# Exploring an antibody interface with a DnaA C-terminal domain protein

The target was a chromosomal replication initiator DnaA C-terminal domain-containing protein from a marine sediment metagenome.

Target sequence, whose residues carry no prefix: MVSKVISNKMQNKLPKNIKNILRKVKELVGDIETNKHLKHLLVYLLIKEGYKIKDIATSLNLTRQGVFGISKKIHKNLVTDHLYRIWLNYIKINLFP

Starting antibody Fv, with heavy (H:) and light (L:) chains each numbered sequentially: VH: QVQLQETGGGLVQPGGSMKISCVTSGFTSDLRIISWVRQSPGKGLEWVAEIAILGSTSTTYYAPSVKGRFTVSRDDSQNMVYLQMNNLRAEDTGIYYCAQNLFGYLYFDYWGQGTTVTVSS VL: DIVLTQTPLTLPVSPGQRATISCRASQSLSDSLSDDLNWYQQKPGQPPKLLVHATSKLASGVPARFSGSGSGTDFTLTIHPVEPEDFATYYCQQMNKNPYTFGGGTKLEIK

Structure prediction before any mutation:
């Protein structure tokens, strides 16, 4: 069953539709728009996973400059704040098992 | 509902050792972040140490004032968090609280009632 | 380390009056991603209780007579009107940078 095997393998990859990722995030942590820290971590993860800045911006109702600014800020926090590293790892393992 | 309770405090001489415990229950997330915070008349509230528990793994962090002397650990069931305190000094005297940091928030939302550690000759 | 300096150390007020407690950070909190400052209330024999997080957001069940404000290095907690149950010690706290630090406390006392 070639199509079944391919379908199972593709289901192990995150969908490129950012809205599906946002649905998983909502199940994990609730409304991400009410949590600035988690929204910023999600932006960072989407960039690391290869999503384009324009697609991230459109999906999260941000400007492209806003996405870039968030990326710079979160990188600084990941260096200086171990809670951000703990939270990032937790989100990553739940979204990209 | 999350509940935290410290036990094991008491009197200890300078240079001595003591182990205190935090009994935990009511957690709904598989990521658990527990900190030790102490309080003394001289230094007020001071964050001391933290353990982040996710399944079979855990990561610990320490304030500079206690690093190398204190160790945070947990039991196999993850129901107990411990603070092993070695080479104790007078300035370590205080009330020791365990407190939870909720995932995604930069504050402590649940605290235990505290246990008193007295380091005195 | 970020040092949080609270003033005054003791604040005598009468019920019904306004109390204003100041917290000053040794480094701007606006320069980090997390520019939040928290306020806790502590009564004798009890652990601290969260009142305000993210500078100005009231924790669940906290009465509207409490308010927080500020940015950068200067933050305030205001209580108006002060009620008899508000006499306690108040602490500011930052978790923007390790190690996490608390202010020295302000004891709100009946005048």
């Amino acid at each position: 069953m070639v199509s079944k095997v391919i379908s199972n393998k593709m289901q192990n990859k995150l969908p490129k539709n950012i809205k599906n990722i946002l649905r998983k995030v909502k199940e994990l942590v609730g409304d991400i728009e009410t949590n600035k820290h988690l929204k910023h971590l999600l932006v960072y993860l989407l960039i690391k996973e290869g999503y384009k800045i324009k697609d991230i911006a459109t999906s999260l109702n941000l400007t492209r400059q806003g996405v870039f600014g968030i990326s710079k800020k979160i990188h600084k926090n990941l260096v200086t704040d171990h809670l951000y590293r703990i939270w990032l790892n937790y989100i990553k393992i739940n979204l990209f098992p | 509902q999350v509940q935290l309770q410290e036990t094991g405090g008491g009197l200890v001489q300078p240079g001595g050792s003591m182990k205190i415990s935090c009994v935990t229950s009511g957690f709904t997330s598989d990521l658990r972040i527990i900190s030790w915070v102490r309080q003394s008349p001289g230094k007020g509230l001071e964050w001391v140490a933290e353990i982040a528990i996710l399944g079979s793994t855990s990561t610990t962090y320490y304030a500079p004032s206690v690093k190398g002397r204190f160790t945070v650990s947990r039991d196999d069931s993850q129901n107990m968090v411990y603070l092993q305190m070695n080479n104790l000094r007078a300035e370590d005297t205080g009330i020791y609280y365990c407190a939870q940091n909720l995932f995604g928030y930069l504050y402590f939302d649940y605290w235990g009632q505290g246990t008193t550690v007295t380091v005195s000759s | 380390d970020i040092v949080l300096t609270q003033t005054p150390l003791t604040l005598p007020v009468s019920p019904g009056q306004r109390a204003t407690i100041s917290c000053r950070a040794s480094q701007s909190l606006s320069d980090s991603l997390s520019d939040d400052l928290n306020w806790y209330q502590q009564k004798p024999g009890q652990p601290p209780k969260l009142l305000v997080h993210a500078t100005s957001k009231l924790a669940s069940g906290v009465p509207a007579r409490f308010s927080g404000s500020g940015s950068g290095t200067d933050f305030t907690l205001t209580i108006h009107p002060v009620e008899p149950e508000d006499f306690a010690t108040y602490y500011c706290q930052q978790m923007n940078k390790n190690p996490y630090t608390f202010g020295g406390g302000t004891k709100l006392e009946i005048k």

All structures and binding effects described here were computed, not measured.

## Mutant 1

The substitutions H:G104A and L:Y100A put this mutant far behind the starting sequence in the prediction. Originally, the backbone of H:G104 hydrogen-bonded to N35, while the L:Y100 ring rested against H82 and L83. Alanine cannot replace that aromatic surface, but the mutant could not be placed reliably on the target, leaving the cause uncertain.

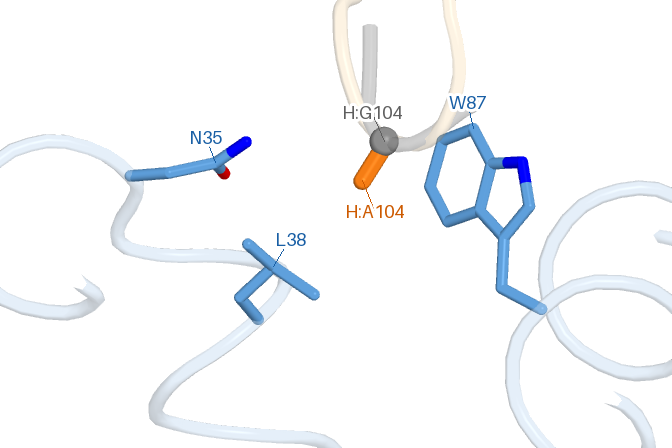
H:G104A near target N35, L38 and W87, with the old side chain in gray, the new one in orange and target residues in blue. Only one of the repeated predictions is pictured each time, with dashes for its possible hydrogen bonds; the text goes by what most predictions agree on, which may be fewer bonds.

## Mutant 2

Combining H:S29N, H:F103Y, H:G104L and H:Y105L ranked far lower than the unchanged parent sequence. H:S29 and H:Y105 had only grazed the target, whereas H:F103 lay against V29, L38, W87, Y90 and I91. Tyrosine's hydroxyl might suit that largely nonpolar patch poorly, although no dependable binding geometry emerged to check this.

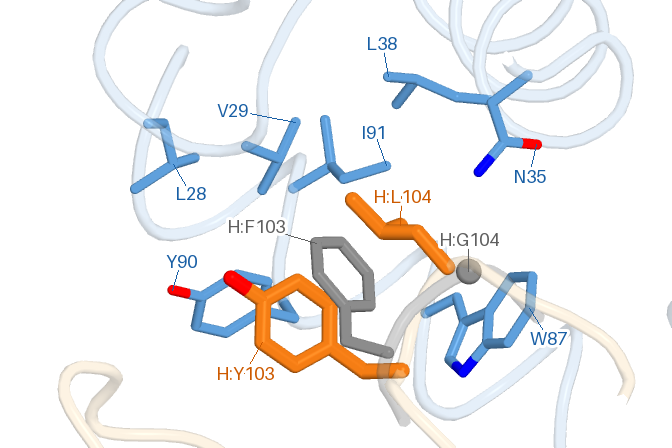
H:F103Y and H:G104L beside target V29, N35, L38, W87, Y90 and I91.

## Mutant 3

With H:G104V and L:D36H, the modelled interface deteriorated. Both positions had made hydrogen bonds, H:G104 to N35 and L:D36 to H37. Valine restricts a backbone far more than glycine does, and histidine removes aspartate's negative charge. Either could have mattered, but the mutant's placement was too uncertain to tell.

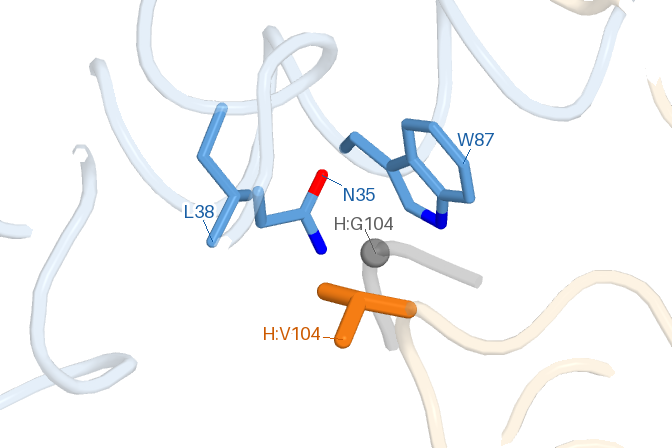
H:G104V alongside target N35, L38 and W87.

## Mutant 4

Pairing H:F103Y with L:D36T was expected to reduce affinity sharply. This brought a hydroxyl to the ring at the nonpolar patch and shortened the side chain that had reached H37. No convincing complex was predicted, so the effects could not be separated.

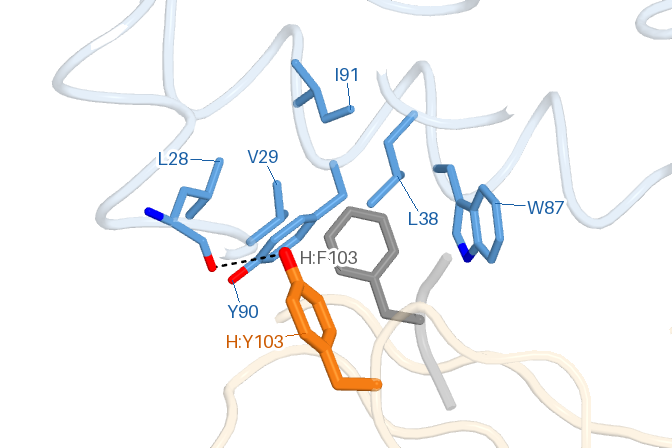
H:F103Y with target V29, L38, W87, Y90 and I91.

## Mutant 5

H:L31K, H:F103Y, H:Y105I and L:N98W together came out behind in the prediction. The antibody settled in a different position, where H:Y103 touched I86 and Y90 instead of reaching V29, L38, W87 and I91. H:K31 kept Y90 but lost I86, H:I105 remained marginal, and L:W98 leaned on H82 without the asparagine's hydrogen bond.

Although L:L33 gained contacts, H:D30 let go of Y90 and H:I33 of L83. The ring's retreat from the nonpolar patch plausibly contributed, and the starting sequence remained the parent.

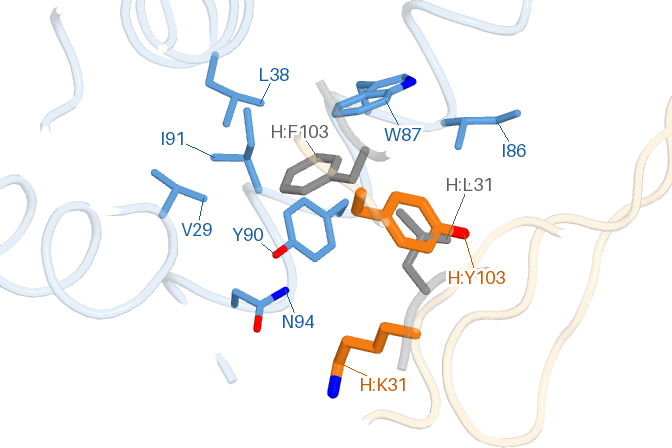
H:F103Y and H:L31K near target V29, L38, I86, W87, Y90 and I91.

## Mutant 6

The set H:N101L, H:G104V, H:Y105I and L:Y100W ranked far lower. It rebuilt much of the third heavy-chain binding loop, CDR-H3, where H:N101 and H:Y105 had made only glancing contacts, and enlarged the ring beside H82 and L83. An altered loop shape or crowding could have been responsible, but there was no trustworthy structure to inspect.

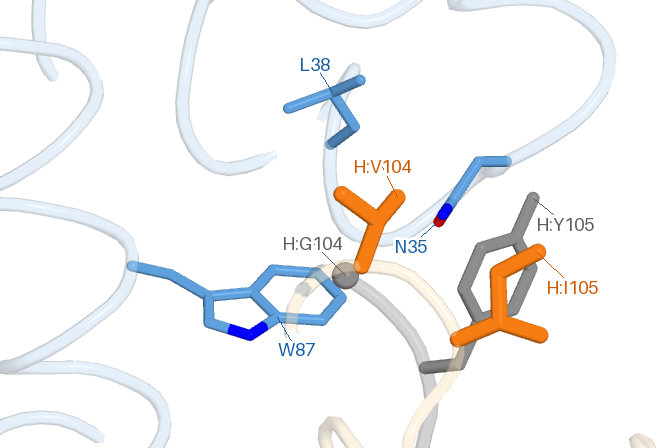
H:G104V and H:Y105I next to target N35, L38 and W87.

## Mutant 7

When H:G55R was combined with H:G104F, the modelled interface improved, and this mutant became the parent sequence. In place of glycine's backbone hydrogen bond to N35, H:F104 nestled among V29, L38, L41, W87 and I91. Neighboring H:F103 gave up V29 and L38, so the new ring effectively took over the patch and extended the contact to L41.

H:R55 brushed I93 and N94, where glycine had made no steady contact. Elsewhere, H:L106 reached L83, the L:S30 backbone hydrogen-bonded to K73, and L:S34 bonded to N77. Burying the new ring was the likeliest benefit, though it was not tested alone. Glycine was evidently not essential here, despite the earlier mutants carrying alanine, valine or leucine.

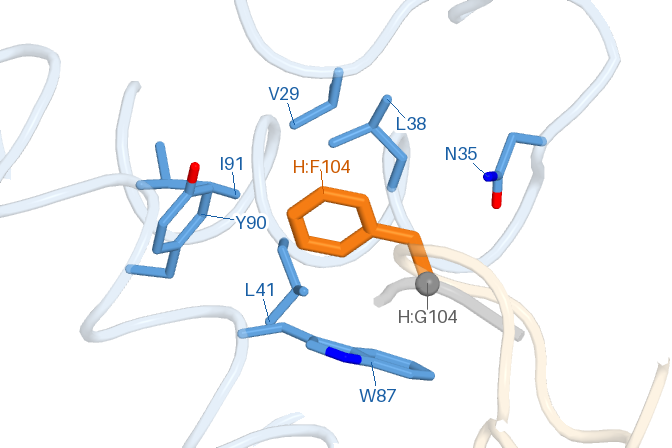
H:G104F among target V29, N35, L38, L41, W87, Y90 and I91.

## Mutant 8

Adding H:L31I, H:A52S, H:F103L and L:K97E was expected to enhance affinity further, and all four were carried into the new parent sequence. H:F103 had been left skimming N35, whereas its leucine replacement lay against Y90. H:I31 retained Y90 but not I86, which H:S52 touched as alanine had.

L:E97 met T80, where lysine had found no steady partner. Next door, L:N98 gained hydrogen bonds to the backbones of T80 and H82, while H:S29 lost one to Y90. A better-fitting leucine and closer light-chain bonding may both have helped, but no single substitution could be credited.

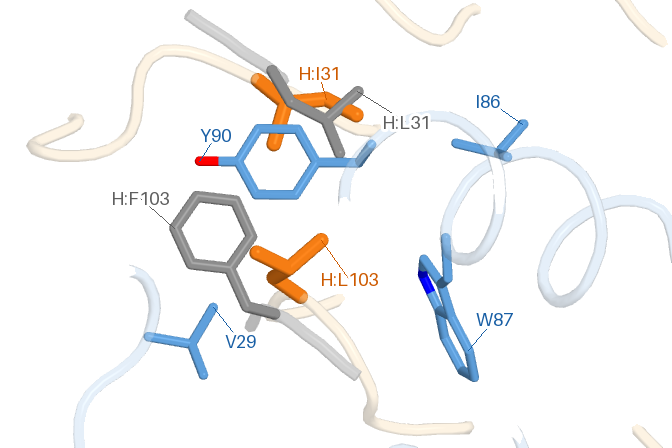
H:F103L and H:L31I beside target V29, I86, W87 and Y90.

## Mutant 9

H:E50R with L:L33I ranked lower than the new parent. H:E50 had touched and hydrogen-bonded to H82, while arginine, longer and oppositely charged, lay against L83 instead. L:I33 kept much of leucine's contact surface, but exchanged I70 for Y84 and moved its backbone hydrogen bond from N77 to K36.

H:L54 gained contacts, yet H:D30 lost Y90 and H:R55 lost a hydrogen bond it had made to N94 in the parent. The disrupted polar contacts probably outweighed the gains.

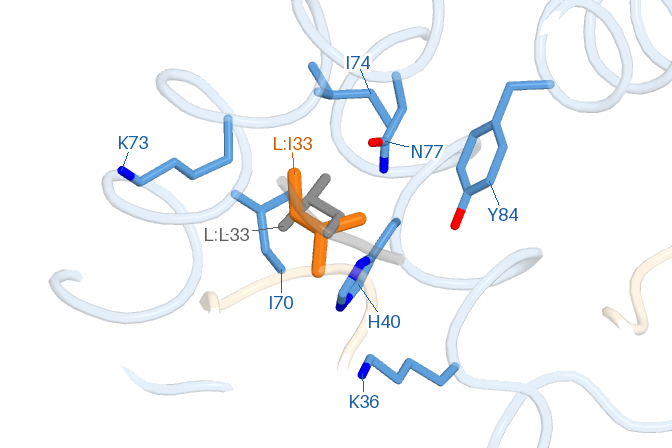
L:L33I with target K36, H40, I70, K73, I74, N77 and Y84.

## Mutant 10

After H:I31T and H:F104Q, the modelled interface deteriorated severely, and the antibody had no well-defined position. Both substitutions made hydrophobic contact residues more polar, one at Y90 and the other in the patch around L38 and W87. Glutamine's amide is costly to bury without hydrogen-bond partners, making it the stronger suspect.

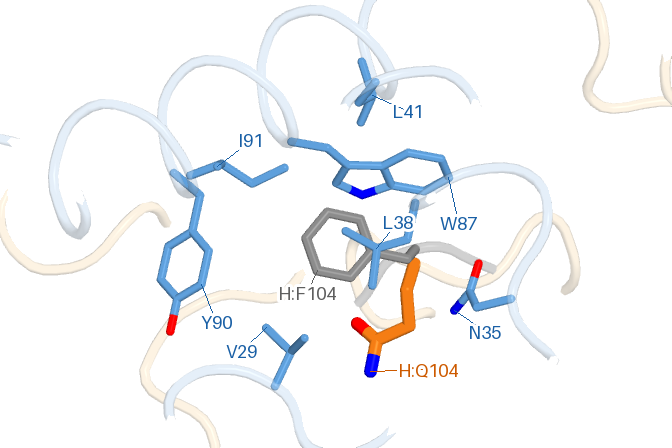
H:F104Q, overlaid on the parent complex, near target V29, L38, L41, W87 and I91.

## Mutant 11

The light-chain pair L:D31T and L:S32Y came out behind in the prediction. Position L:31 stayed peripheral, while L:Y32 stretched to G69, I70 and K73 instead of meeting K76 as serine had.

L:D36 gained a hydrogen bond to H37, and H:L106 reached Y84. However, the bonds from L:S30 to K73, L:L33 to N77 and L:N98 to the H82 backbone disappeared. The extra aromatic surface seemed a poor trade for them.

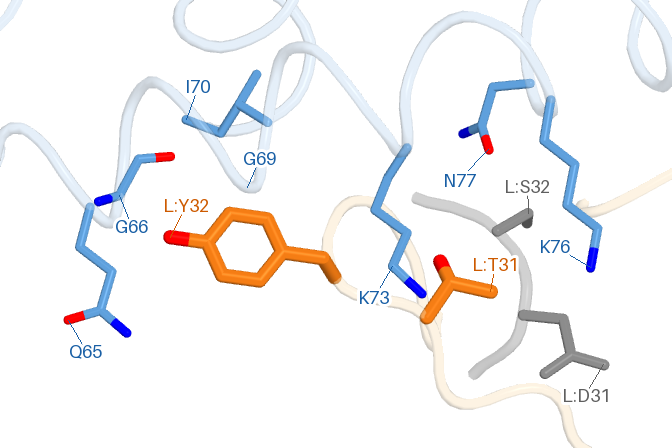
L:S32Y and L:D31T near target G69, I70, K73, K76 and N77, with the parent overlaid on the mutant complex.

## Mutant 12

A mutant carrying H:L103W, L:D31Q, L:L33T and L:N98H was expected to reduce affinity greatly. L:L33 had spanned H40, I70, K73, I74 and N77, a surface that threonine would struggle to cover. Histidine might not reproduce the L:N98 bonding around H82, and tryptophan added bulk near Y90. Without a reliable predicted arrangement, these remained possibilities.

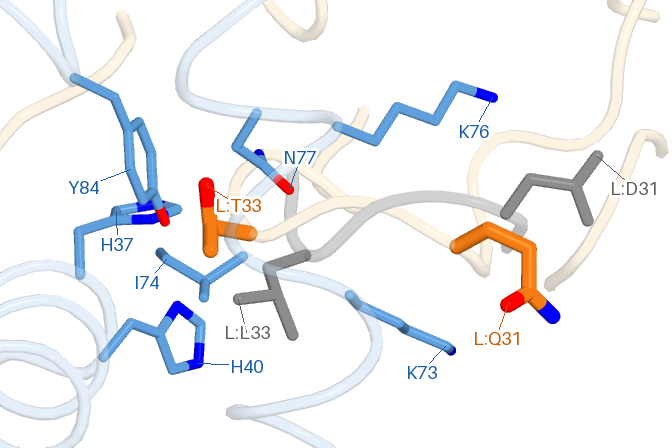
L:L33T and L:D31Q, superimposed on the parent complex, beside target H40, K73, I74, K76 and N77.

## Mutant 13

H:D30E, H:I33G, L:L33E and L:Y100T together ranked far lower and gave no credible binding mode. Glycine removed the side chain touching L83, and threonine removed the ring against D81, H82 and L83. Glutamate lengthened the hydrogen-bond partner of Y90 and put a charge where L:L33 had met I70 and I74. Lost hydrophobic contact was a plausible common cause.

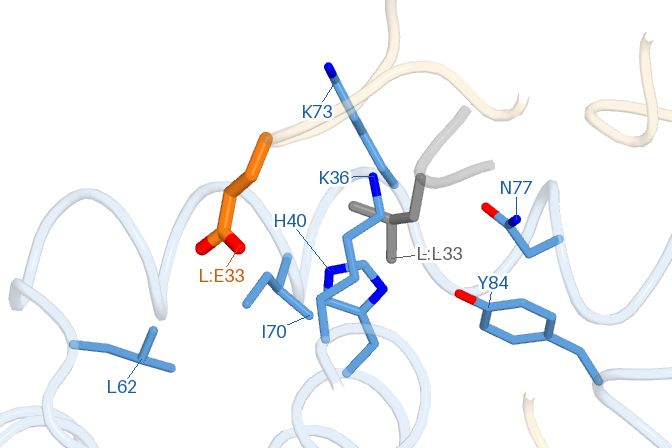
L:L33E, placed on the parent complex, among target K36, H40, I70, K73 and N77.

## Mutant 14

Introducing H:S52T, H:R55G, L:M95E and L:Y100F left the mutant far behind in the prediction. H:T52 still touched I86, but H:G55 surrendered the hydrogen bond to N94. L:F100, lacking tyrosine's hydroxyl, touched D81 without bonding to it and lost H82 and L83.

L:E95 gained a hydrogen bond to H37 and L:D31 a salt bridge to K36, while the first light-chain loop lost contacts with K73 and K76. The new polar pairs apparently could not make up for the losses across both chains.

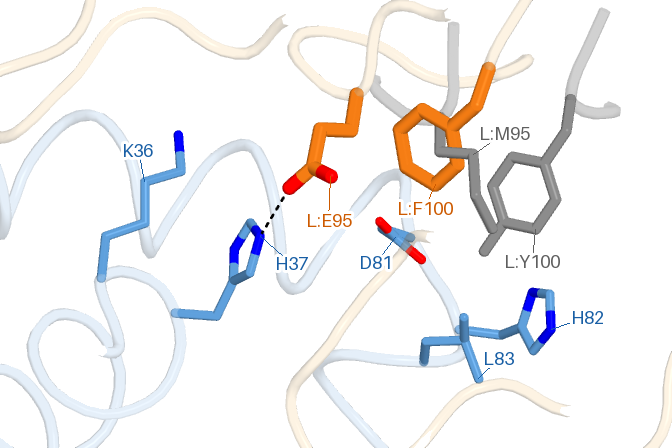
L:Y100F and L:M95E with target K36, H37, D81, H82 and L83.

## Mutant 15

With H:L103W, H:F104H, L:S32E and L:N98A, the modelled interface deteriorated drastically. Histidine offered the nonpolar patch a smaller, more polar ring, now next to a bulky tryptophan. Alanine removed the L:N98 side-chain bonding at H82. Glutamate might have complemented K76, but the complex was too poorly defined to show any such contact.

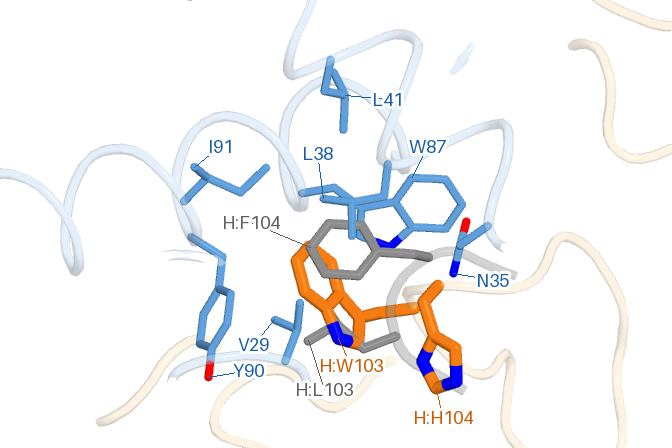
H:F104H and H:L103W, overlaid on the parent complex, near target V29, L38, L41, W87, Y90 and I91.

## Mutant 16

The combination H:L54K, L:D31S, L:S32R and L:E97D ranked far lower. H:K54 lost leucine's contact with Y90, and L:S31 remained marginal. L:R32 left K76 to hydrogen-bond with T80, which the shorter L:D97 now scarcely reached.

Although L:D36 bonded to H37, L:N98 lost its hydrogen bonds to the T80 and H82 backbones, and H:R55 lost N94. Those losses may explain the result, and adding positive charge near K73 and K76 may have contributed.

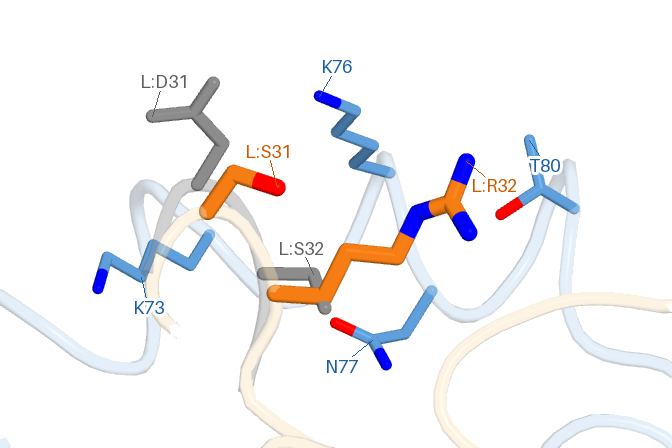
L:S32R and L:D31S beside target K73, K76, N77 and T80.

## The resulting design

Mutant 8 was the best overall, carrying H:L31I, H:A52S, H:G55R, H:F103L, H:G104F and L:K97E. It ranked far higher than the starting sequence, with moderate confidence in its predicted interface.

Final sequence: VH: QVQLQETGGGLVQPGGSMKISCVTSGFTSDIRIISWVRQSPGKGLEWVAEISILRSTSTTYYAPSVKGRFTVSRDDSQNMVYLQMNNLRAEDTGIYYCAQNLLFYLYFDYWGQGTTVTVSS VL: DIVLTQTPLTLPVSPGQRATISCRASQSLSDSLSDDLNWYQQKPGQPPKLLVHATSKLASGVPARFSGSGSGTDFTLTIHPVEPEDFATYYCQQMNENPYTFGGGTKLEIK

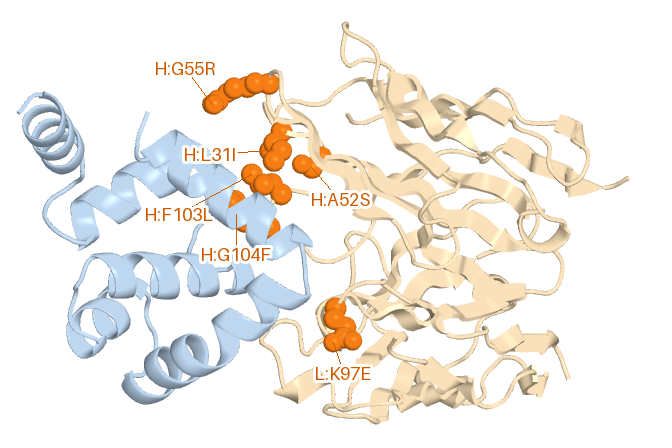
The final complex, with the target in pale blue, the binder in pale orange and side chains differing from the start as orange spheres.

## What the predictions favor

Most of all, the predictions favored a nonpolar aromatic ring against target V29, L38, L41, W87 and I91, best supplied by H:F104. Around it they favored aliphatic side chains: H:I31, H:L54 and H:L103 at Y90, and H:I33 and H:L106 at L83. Leucine at L:33 suited the separate surface around H40, I70 and I74.

Polar contacts appeared most useful around T80, D81 and H82, met by H:E50, L:E97, L:N98 and L:Y100. At the edges, H:D30 bonded to Y90, H:R55 to N94, and L:S30 and L:S34 to K73 and N77, while L:D35 and L:D36 paired with K36.

Because substitutions always came in groups, the warnings apply to combinations. The predictions disfavored mutants with polar residues at H:104 or L:33, tyrosine or tryptophan at H:103, large side chains at L:32, or replacements for L:N98 and L:Y100. They favored filling the hydrophobic patch while preserving the hydrogen bonds around it.